Designing a minibinder against a DUF1232 domain-containing protein

The target is a protein containing a DUF1232 domain, and the sequence shown may be just one domain of it.

Target sequence: METAQIKKIIADQFANPQSALDLRNLLQIVAERAEVVPSHVDLAHGSSFVYNYIEQVPYLLTVAWTSARNVGIETEVKSILHMVESYWIEDDDVIPDSIGIFGIMDDAYCSLLSMQSISDLYRMQTGKHLFPDDLTAANAIMRKIIGEPYTTELDEIVSQAVSEAGVEAAIKLLATPEKQRLLDSEATIWNHGPVGELPVSQLRGLGLIEDS

Starting binder, 67 residues: RRRVRRAILRFQFRLDFLRRLKERGEFDEADRARLGKLFDEFESLLRKHGMTEEAQALLDDFRDLLR

Predicted structure:
């Protein structure tokens, strides 16, 4: 898995001042939908979350690829990784002046939702995480920032790709206690925390956190 | 096919964002120029891959916003 071009796309977009303005304005719109008035600090926390979320994509694609190879499902996972990589690198998606932060937000969401979906399937069959990161909370927050109807359509695209790749069937072959014992002896230690480990209370001023 | 569907979603997301900016009174000359460029790029993309009723409706929405 080669992520160098994705890293460059992210860095170029993060360096563009228009991206920061667009993201701040989007977060104001998100807060308005939640009927809250955000402070400058609230907007900065939201922007930091989005930047950190997008920035994790190259790492998590690499981790998911390495983990898939280590457990023997690289064939099935490869088609999903190629699909998400193509979203970042497609010719139509490299019209730089018009793409802006919004283009890489949906690319990042599709990428990280795909990786979490694979890890969820692995956990359902084996009781273990494919990789230690848990993106569930971060993905839920990004769903709220991107908003409907876009996230439902993006979720469907990911779900269809994961189903078509045959990942669930491949994982079922790994679920025997003997196979799992062997794979446990080869487990990797992850030094990065989950994307959603940012203080989620910092996002409350944008209306992105429900009190329960 | 999946590629065109995604491109339409991307333009819809950007259009909704720009529409919200205009409703908030925060749509300036630079935003209008960006919208015009987005319209040209979307129209060019659709000519390359085919025009659908959904795509045509979205182009009409872009035109209305530019007024």
């Amino acid at each position: 898995m080669e992520t160098a071009q994705i890293k460059k796309i992210i860095a170029d977009q993060f360096a563009n001042p228009q991206s920061a303005l667009d993201l701040r304005n989007l977060l104001q719109i998100v807060a308005e939908r939640a009927e809250v008035v955000p402070s400058h600090v609230d907007l900065a926390h939201g922007s930091s979350f989005v930047y950190n979320y997008i920035e994790q994509v190259p790492y998590l694609l690499t981790v998911a690829w390495t983990s898939a190879r280590n457990v023997g499902i690289e064939t099935e996972v490869k088609s999903i990784l190629h699909m998400v990589e193509s979203y970042w690198i497609e010719d139509d998606d490299v019209i730089p002046d018009s793409i802006g932060i919004f283009g890489i937000m949906d690319d990042a969401y599709c990428s990280l939702l795909s990786m979490q979906s694979i890890s969820d399937l692995y956990r359902m069959q084996t009781g273990k995480h494919l990789f230690p990161d848990d993106l569930t909370a971060a993905n839920a927050i990004m769903r709220k920032i991107i908003g409907e109807p876009y996230t439902t359509e993006l979720d469907e695209i990911v779900s269809q790709a994961v189903s078509e790749a045959g990942v669930e069937a491949a994982i079922k072959l790994l679920a025997t206690p003997e196979k799992q014992r062997l794979l446990d002896s080869e487990a990797t230690i992850w030094n990065h925390g989950p994307v959603g480990e940012l203080p989620v209370s910092q996002l409350r001023g944008l209306g992105l956190i429900e009190d329960s | 096919r999946r590629r065109v569907r995604r491109a339409i979603l991307r333009f819809q997301f950007r259009l909704d964002f720009l529409r919200r900016l205009k409703e908030r009174g925060e749509f300036d000359e630079a935003d209008r120029a960006r919208l015009g460029k987005l319209f040209d790029e979307f129209e060019s993309l659709l000519r390359k891959h085919g025009m659908t009723e959904e795509a045509q409706a979205l182009l009409d929405d872009f035109r209305d916003l530019l007024r």

The site is mostly helical. It mixes the target's nonpolar Ile29, Ile99, Phe102 and Tyr150 with acidic residues such as Asp22, Asp106 and Glu153, and includes a loop around Ile95. The binder meets it with its first two helices.

All structures and binding outcomes here are computed, not measured. Every substitution is in the binder, and each mutant is compared with the parent sequence, meaning the best design so far.

In the computational model, do Arg2→Met, Arg5→Lys and Lys37→Gln tighten or loosen the complex? Neither; it is about as tight as before, and the parent stays. Met2 keeps touching target Ile157 and trades a salt bridge with Glu164 for packing on Gln160. Lys5 pairs with target Glu153 but loses Glu156, while Gln37 settles against target Ser98. These salt bridges seem individually dispensable.

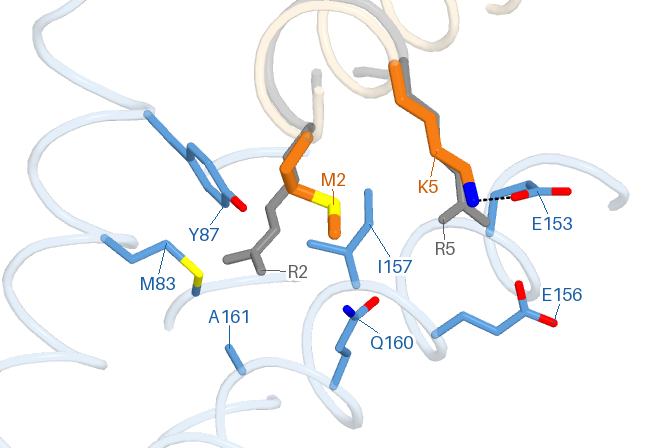
Arg2→Met and Arg5→Lys near target Glu153, Glu156, Ile157 and Gln160, with old side chains gray, new ones orange and target residues blue. In every panel, a dashed line is a polar contact in that particular model; the text counts only contacts that most of the models share.

With Arg5→Thr, Leu9→Lys, Arg10→Lys and Arg24→Tyr, is the binder predicted to become less sticky toward the target? Yes, less sticky, so the mutant is dropped. In the parent, Leu9 rests on target Glu153, and the three arginines all pair with target acids, Arg10 with Asp93, Asp106 and Asp107. The mutant cannot be placed reliably on the target, so its contacts offer no explanation.

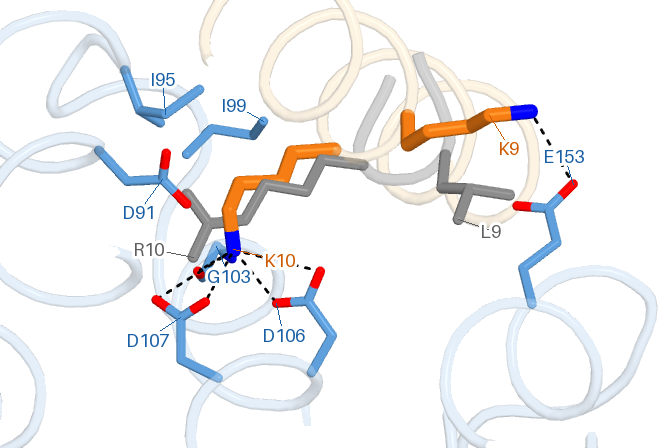
Arg10→Lys and Leu9→Lys with target Asp106, Asp107 and Glu153.

Are Arg10→Asn, Phe13→Asn and Glu41→Ser bad news for predicted binding? No, neither good nor bad, and the parent is kept. Asn10 gives up arginine's salt bridges but hydrogen-bonds to target Asp91 and touches Ile95. Asn13 retains target Tyr150 while losing Phe102 and Ile146. Ser41 contacts target Pro96 instead of Ile95 and Ser98. A new salt bridge from binder Arg6 to target Asp91 may offset some losses.

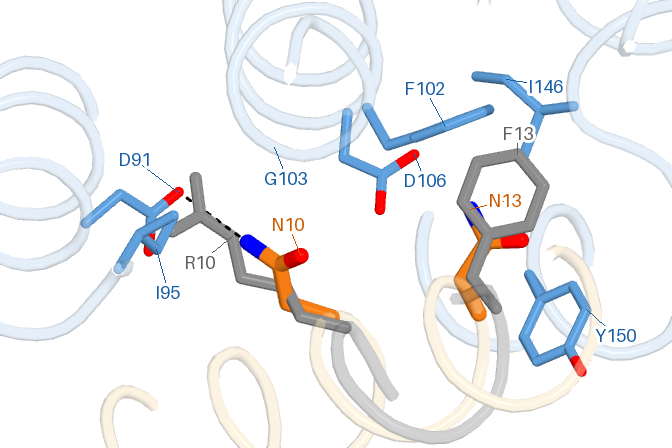
Arg10→Asn and Phe13→Asn with target Asp91, Ile95, Phe102 and Tyr150.

Up, down or flat: predicted binding after Leu9→Tyr, Arg34→Lys and Glu41→Ser? Flat, and nothing carries forward. Tyr9 leaves target Glu153 and only grazes Tyr150, so its ring adds little packing. Lys34 hydrogen-bonds to target Gln18 but lacks arginine's salt bridge with Asp22, and Ser41 has no lasting partner.

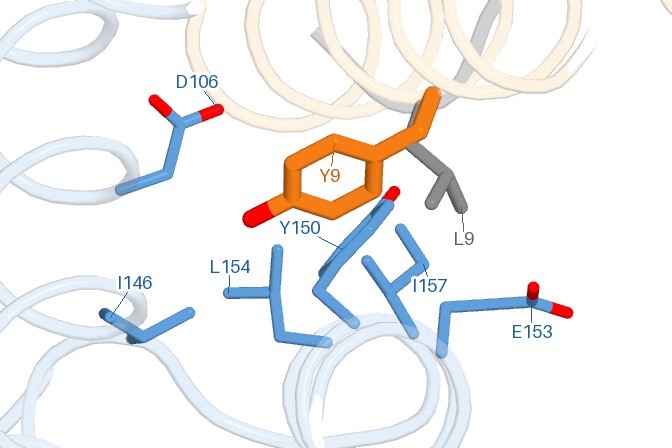
Leu9→Tyr with target Tyr150, Glu153 and Leu154.

Do Phe13→Val, Arg14→Phe, Arg20→Ile and Glu26→Thr tighten or loosen the modelled complex? Neither, so the parent stands. Val13 keeps target Phe102 and Tyr150 but no longer reaches Ile146. Phe14 lies against target Ile99 and Phe102, giving up hydrogen bonds to the backbone of Ser98 and Ile99. Ile20 covers target Ile29 as arginine did, and Thr26 stays clear of the target. Added nonpolar contact may roughly balance the lost hydrogen bonds.

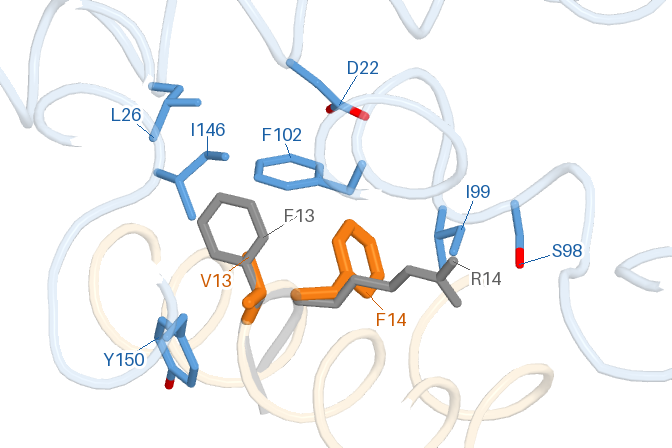
Arg14→Phe and Phe13→Val with target Ile99, Phe102, Ile146 and Tyr150.

Does Leu45→Phe make the binder less sticky in the model? No, it becomes stickier, and this mutant is the new parent. Leu45, in the second helix, only brushed target Asp92, and Phe45 has no stable target contact. Elsewhere, binder Phe11 gains target Ile99, and binder Glu41 shifts from target Ile95 to Pro96. The benefit is probably indirect, perhaps through how the binder's helices sit together.

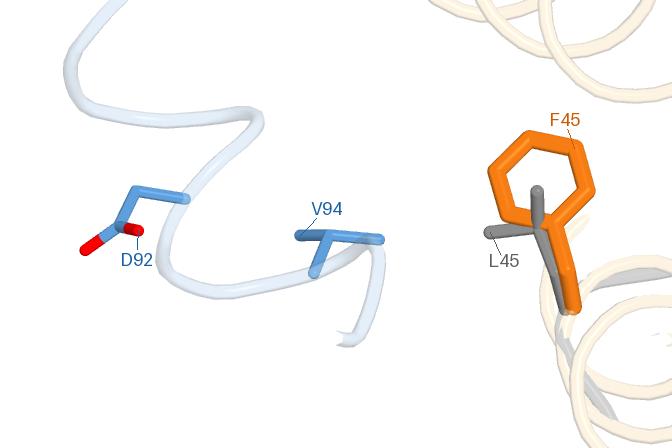
Leu45→Phe with target Asp92 and Val94.

Is the combination of Arg2→Met, Leu9→Ile, Glu41→Asp and Phe45→Tyr bad news for computed binding? No, it is very good news, and all four carry forward. Leu9 touched only target Glu153, whereas Ile9 also fits against Tyr150 and Leu154. Tyr45 reaches target Val94, and Met2 again trades target Glu164 for Gln160. The shorter Asp41 loses the hydrogen bond to target Ser98. Binder Phe17 and Leu18 both gain target Ile99. Broader nonpolar packing is a plausible cause, though no single substitution can take the credit.

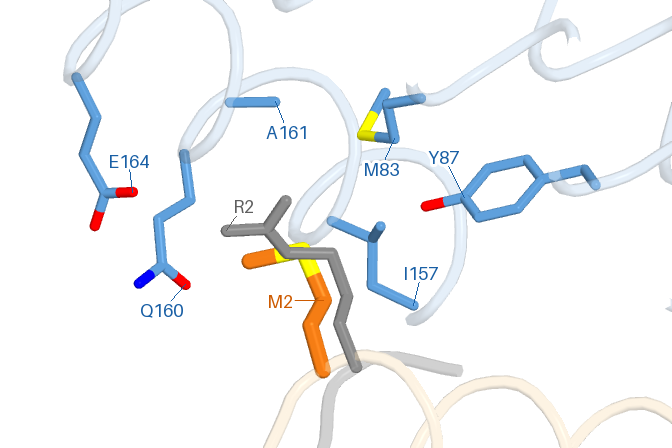
Arg2→Met with target Ile157, Gln160 and Glu164.

After Ile9→Ala, Gln12→Leu, Glu26→Arg and Tyr45→Val, is predicted binding up, down or flat? Down, and the parent is retained. The small Ala9 loses target Tyr150 and Leu154. Leu12 still leans on target Tyr150, but the hydrogen bond from the binder's backbone is gone. Val45 loses target Val94, and position 26 remains peripheral. New salt bridges from binder Arg6 and Arg14 apparently cannot make up the difference.

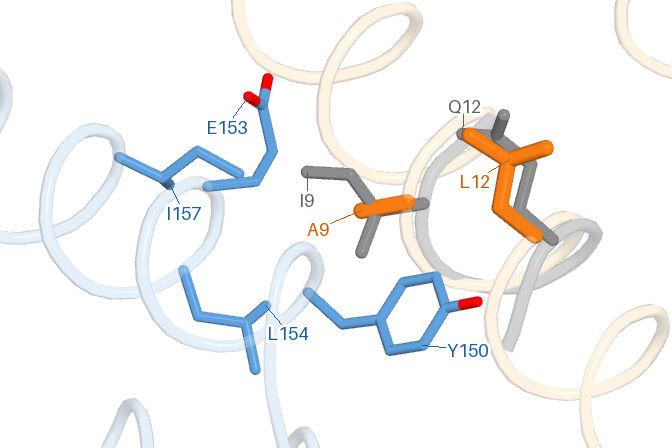
Ile9→Ala and Gln12→Leu with target Tyr150, Glu153 and Leu154.

In the model, does Leu38→Ile tighten or loosen the complex? It loosens it greatly, so leucine stays. Leu38, in the second helix, only skimmed target Ile95, and Ile38 presses on Ser98. Meanwhile binder Arg14 loses target Ile95, and binder Phe17 and Leu18 lose target Ile99. Isoleucine branches closer to the backbone than leucine, which may disturb how the neighboring helix meets the target.

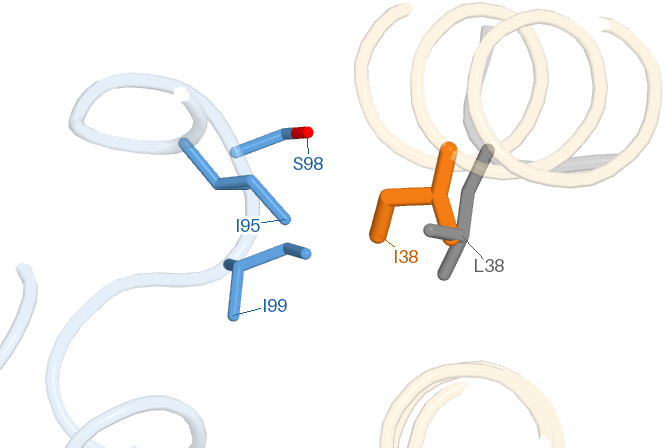
Leu38→Ile with target Ile95, Ser98 and Ile99.

With Gln12→Thr, is the binder expected to become less sticky? Yes, less sticky, and the substitution is discarded. Gln12 lies against target Tyr150, with its backbone hydrogen-bonded to that residue, while Thr12 hardly reaches it. Binder Arg14 and Phe17 also lose target Ile95 and Ile99, respectively. A short, branched side chain seems to support this arrangement poorly.

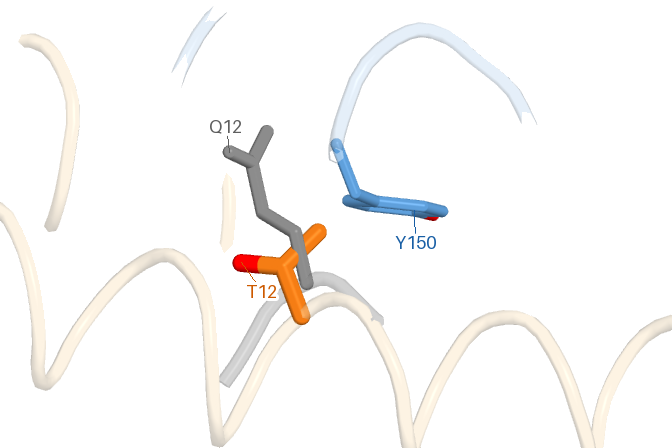
Gln12→Thr with target Tyr150.

Are Phe13→Arg, Arg14→Thr and Glu26→Gln bad news for modelled binding? No, they are good news, and this mutant becomes the parent. Arg13 keeps phenylalanine's packing on target Phe102, Ile146 and Tyr150, and adds a salt bridge with Asp106 and a hydrogen bond to the Phe102 backbone. Its long stem and charged tip may suit this boundary between nonpolar and acidic surface, although binder Arg10 loses its own bridge to target Asp106. Thr14 keeps target Phe102 but drops Ile95 and Ile99, and Gln26, in a loop, stays at the margin.

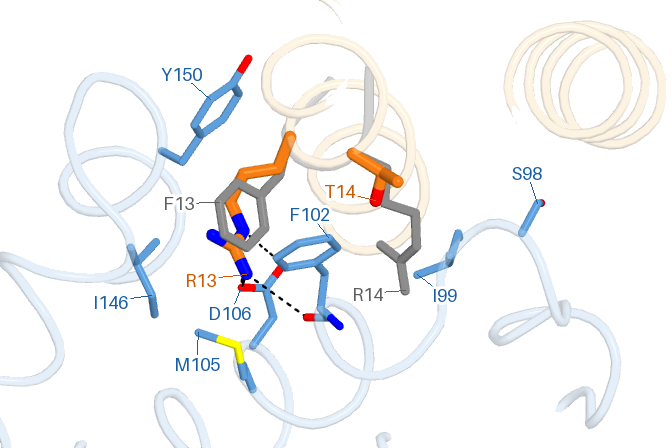
Phe13→Arg and Arg14→Thr with target Phe102, Asp106, Ile146 and Tyr150.

Up, down or flat: computed binding after Thr14→Ala, Arg24→Lys and Arg34→Val? Far down, so none is kept. Ala14 loses target Phe102, and Lys24 holds the salt bridge with target Glu32 but loses Ile29. Arg34 paired with target Asp22 and hydrogen-bonded to the Ser98 backbone, and the short, uncharged Val34 can do neither. The three losses may add up.

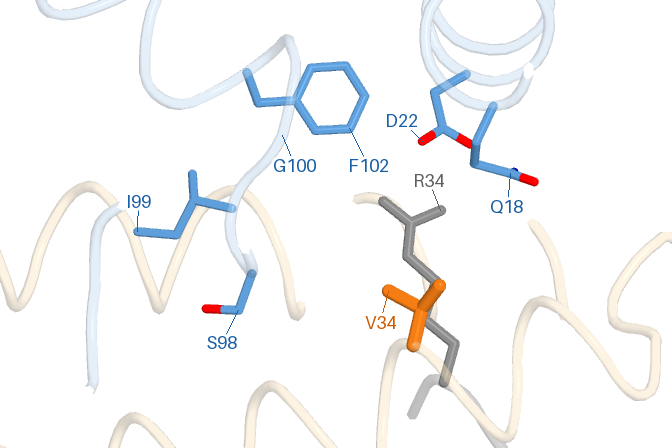
Arg34→Val with target Asp22 and Ser98.

Do Phe17→Leu, Gln26→Tyr and Arg34→Lys tighten or loosen the predicted complex? They loosen it sharply, and the parent stays. The mutant has no dependable binding position, so only the old contacts offer clues. Phe17 sat among target Asp22, Asn25, Leu26, Ile29 and Phe102, a space leucine may fill poorly. Arg34→Lys appeared earlier in a neutral mutant, but on a different parent.

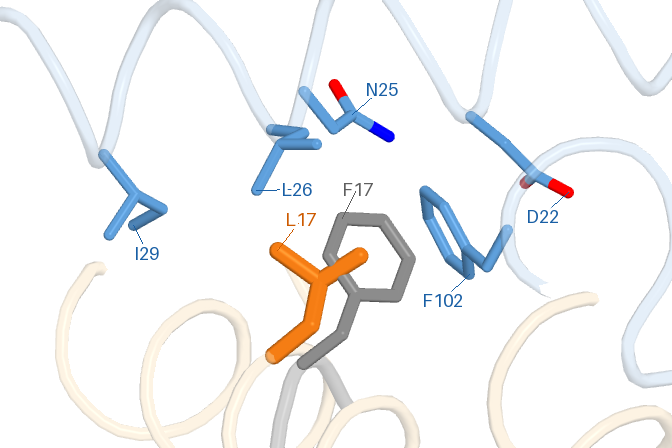
Phe17→Leu with target Asn25, Leu26, Ile29 and Phe102.

With Arg10→Ser, Phe17→Gln, Arg24→Asn and Gln26→Tyr, does the modelled binder become less sticky? Yes, much less sticky, and the mutant is set aside. Of the ring's former partners, Gln17 keeps only target Phe102. Ser10 hydrogen-bonds to target Asp106 but loses the Asp107 salt bridge, and Asn24 scarcely reaches target Ile29 and Glu32. Tyr26 now rests on target Asn25 and Gln28. Lost packing at binder position 17 is a likely contributor, though both mutants lacking Phe17 also carry Tyr26.

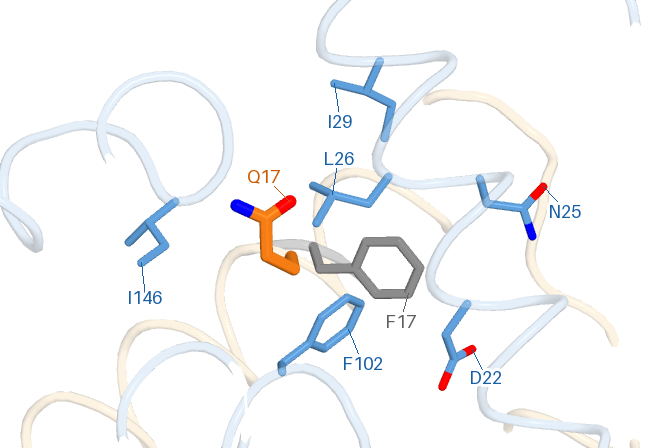
Phe17→Gln with target Asp22, Leu26, Ile29 and Phe102.

Are Met2→Arg, Arg13→Phe and Thr14→Met bad news for predicted binding? No, neither good nor bad, and the parent is unchanged. Arg2 regains the salt bridge with target Glu164. Phe13 loses arginine's polar bonds but adds target Leu26, and Met14 reaches target Ile99 as well as Phe102. Binder Arg6 now pairs with target Asp106, which may help explain why Arg13 can be spared.

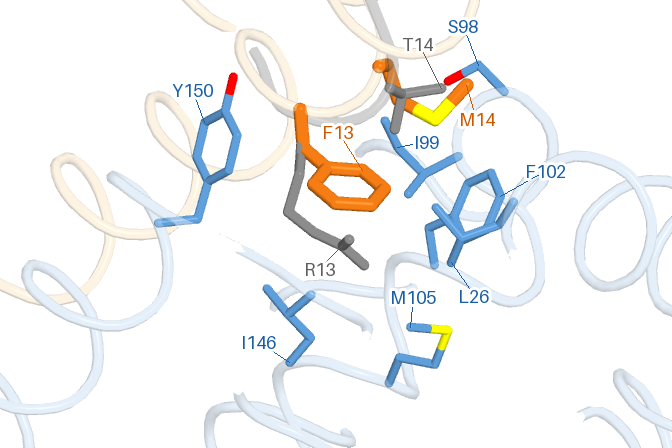
Arg13→Phe and Thr14→Met with target Leu26, Ile99, Phe102 and Tyr150.

After Arg10→Tyr, Thr14→Ser and Leu38→Tyr, is modelled binding up, down or flat? Down, so the parent holds. Tyr10 lies across target Ile95, Pro96, Phe102 and Gly103 and hydrogen-bonds to the loop backbone, but has no charge for Asp107. Ser14 swaps target Phe102 for Ile99. Tyr38 adds target Pro96 to its Ser98 contact, while binder Asp41 loses its hydrogen bond to target Ser98. Extra contacts do not guarantee a better prediction.

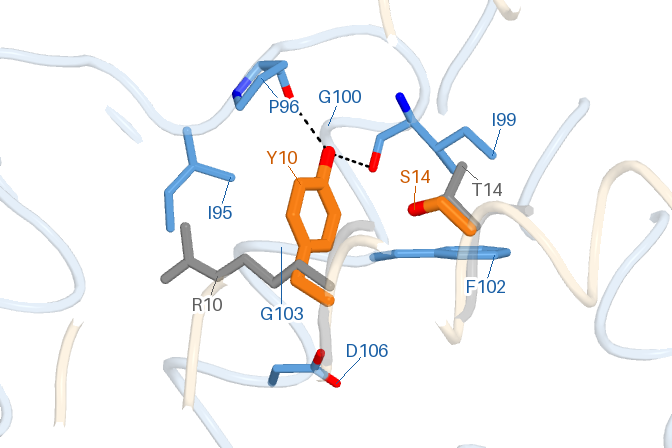
Arg10→Tyr and Thr14→Ser with target Ile95, Pro96, Ile99 and Phe102.

In the model, do Phe11→Ala, Gln12→Met and Leu21→Phe tighten or loosen the complex? They loosen it greatly and are not kept. Ala11 loses the ring's contact with target Ile99. Met12 touches target Tyr150 without the backbone hydrogen bond, and Phe21 contacts only target Asn25, just as leucine did. The bulkier residue apparently offers nothing to offset the two losses.

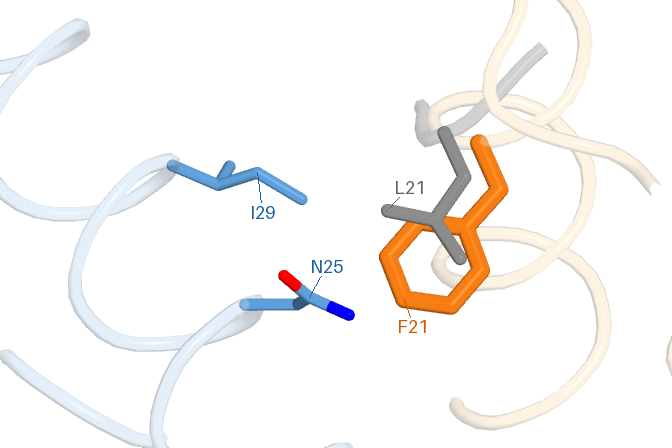
Leu21→Phe with target Asn25 and Ile29.

The best design overall carries Arg2→Met, Leu9→Ile, Phe13→Arg, Arg14→Thr, Glu26→Gln, Glu41→Asp and Leu45→Tyr. It is predicted to bind far better than the starting design, and its interface is modelled with confidence.

Final sequence: RMRVRRAIIRFQRTLDFLRRLKERGQFDEADRARLGKLFDDFESYLRKHGMTEEAQALLDDFRDLLR

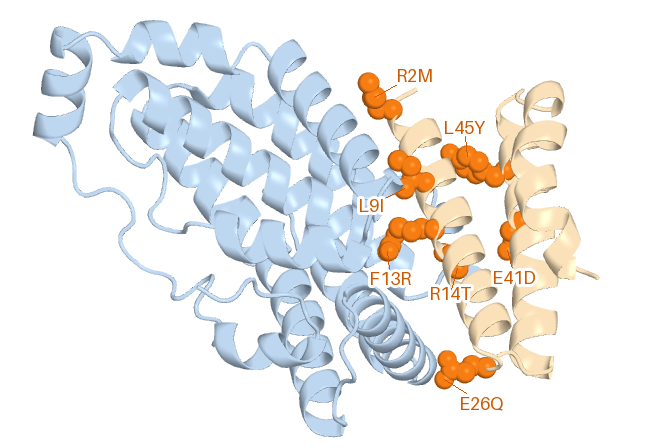
The whole final complex, with the target pale blue, the binder pale orange and side chains that differ from the start as orange spheres.

The predictions favor a first helix that covers the target's nonpolar patches: Ile9 against target Tyr150 and Leu154, Phe11 on target Ile99, and Phe17 among target Leu26, Ile29 and Phe102. Binder position 13 tolerates several residues, with arginine or phenylalanine spanning target Phe102, Ile146 and Tyr150. Beside it, threonine or methionine at position 14 can maintain contact with target Phe102. Around this core, the predictions favor Arg10, Arg24 and Arg34 facing target Asp107, Glu32 and Asp22, while position 2 accepts methionine or arginine. Most of these preferences come from grouped substitutions and remain tentative.

Single substitutions give the firmest predicted advice: keep Gln12 against target Tyr150, keep Leu38, and prefer an aromatic ring to leucine at binder position 45. Avoid threonine at 12 and isoleucine at 38, and be wary of shrinking the side chains at 9, 11 and 17 or removing the long, charged reach of Arg34.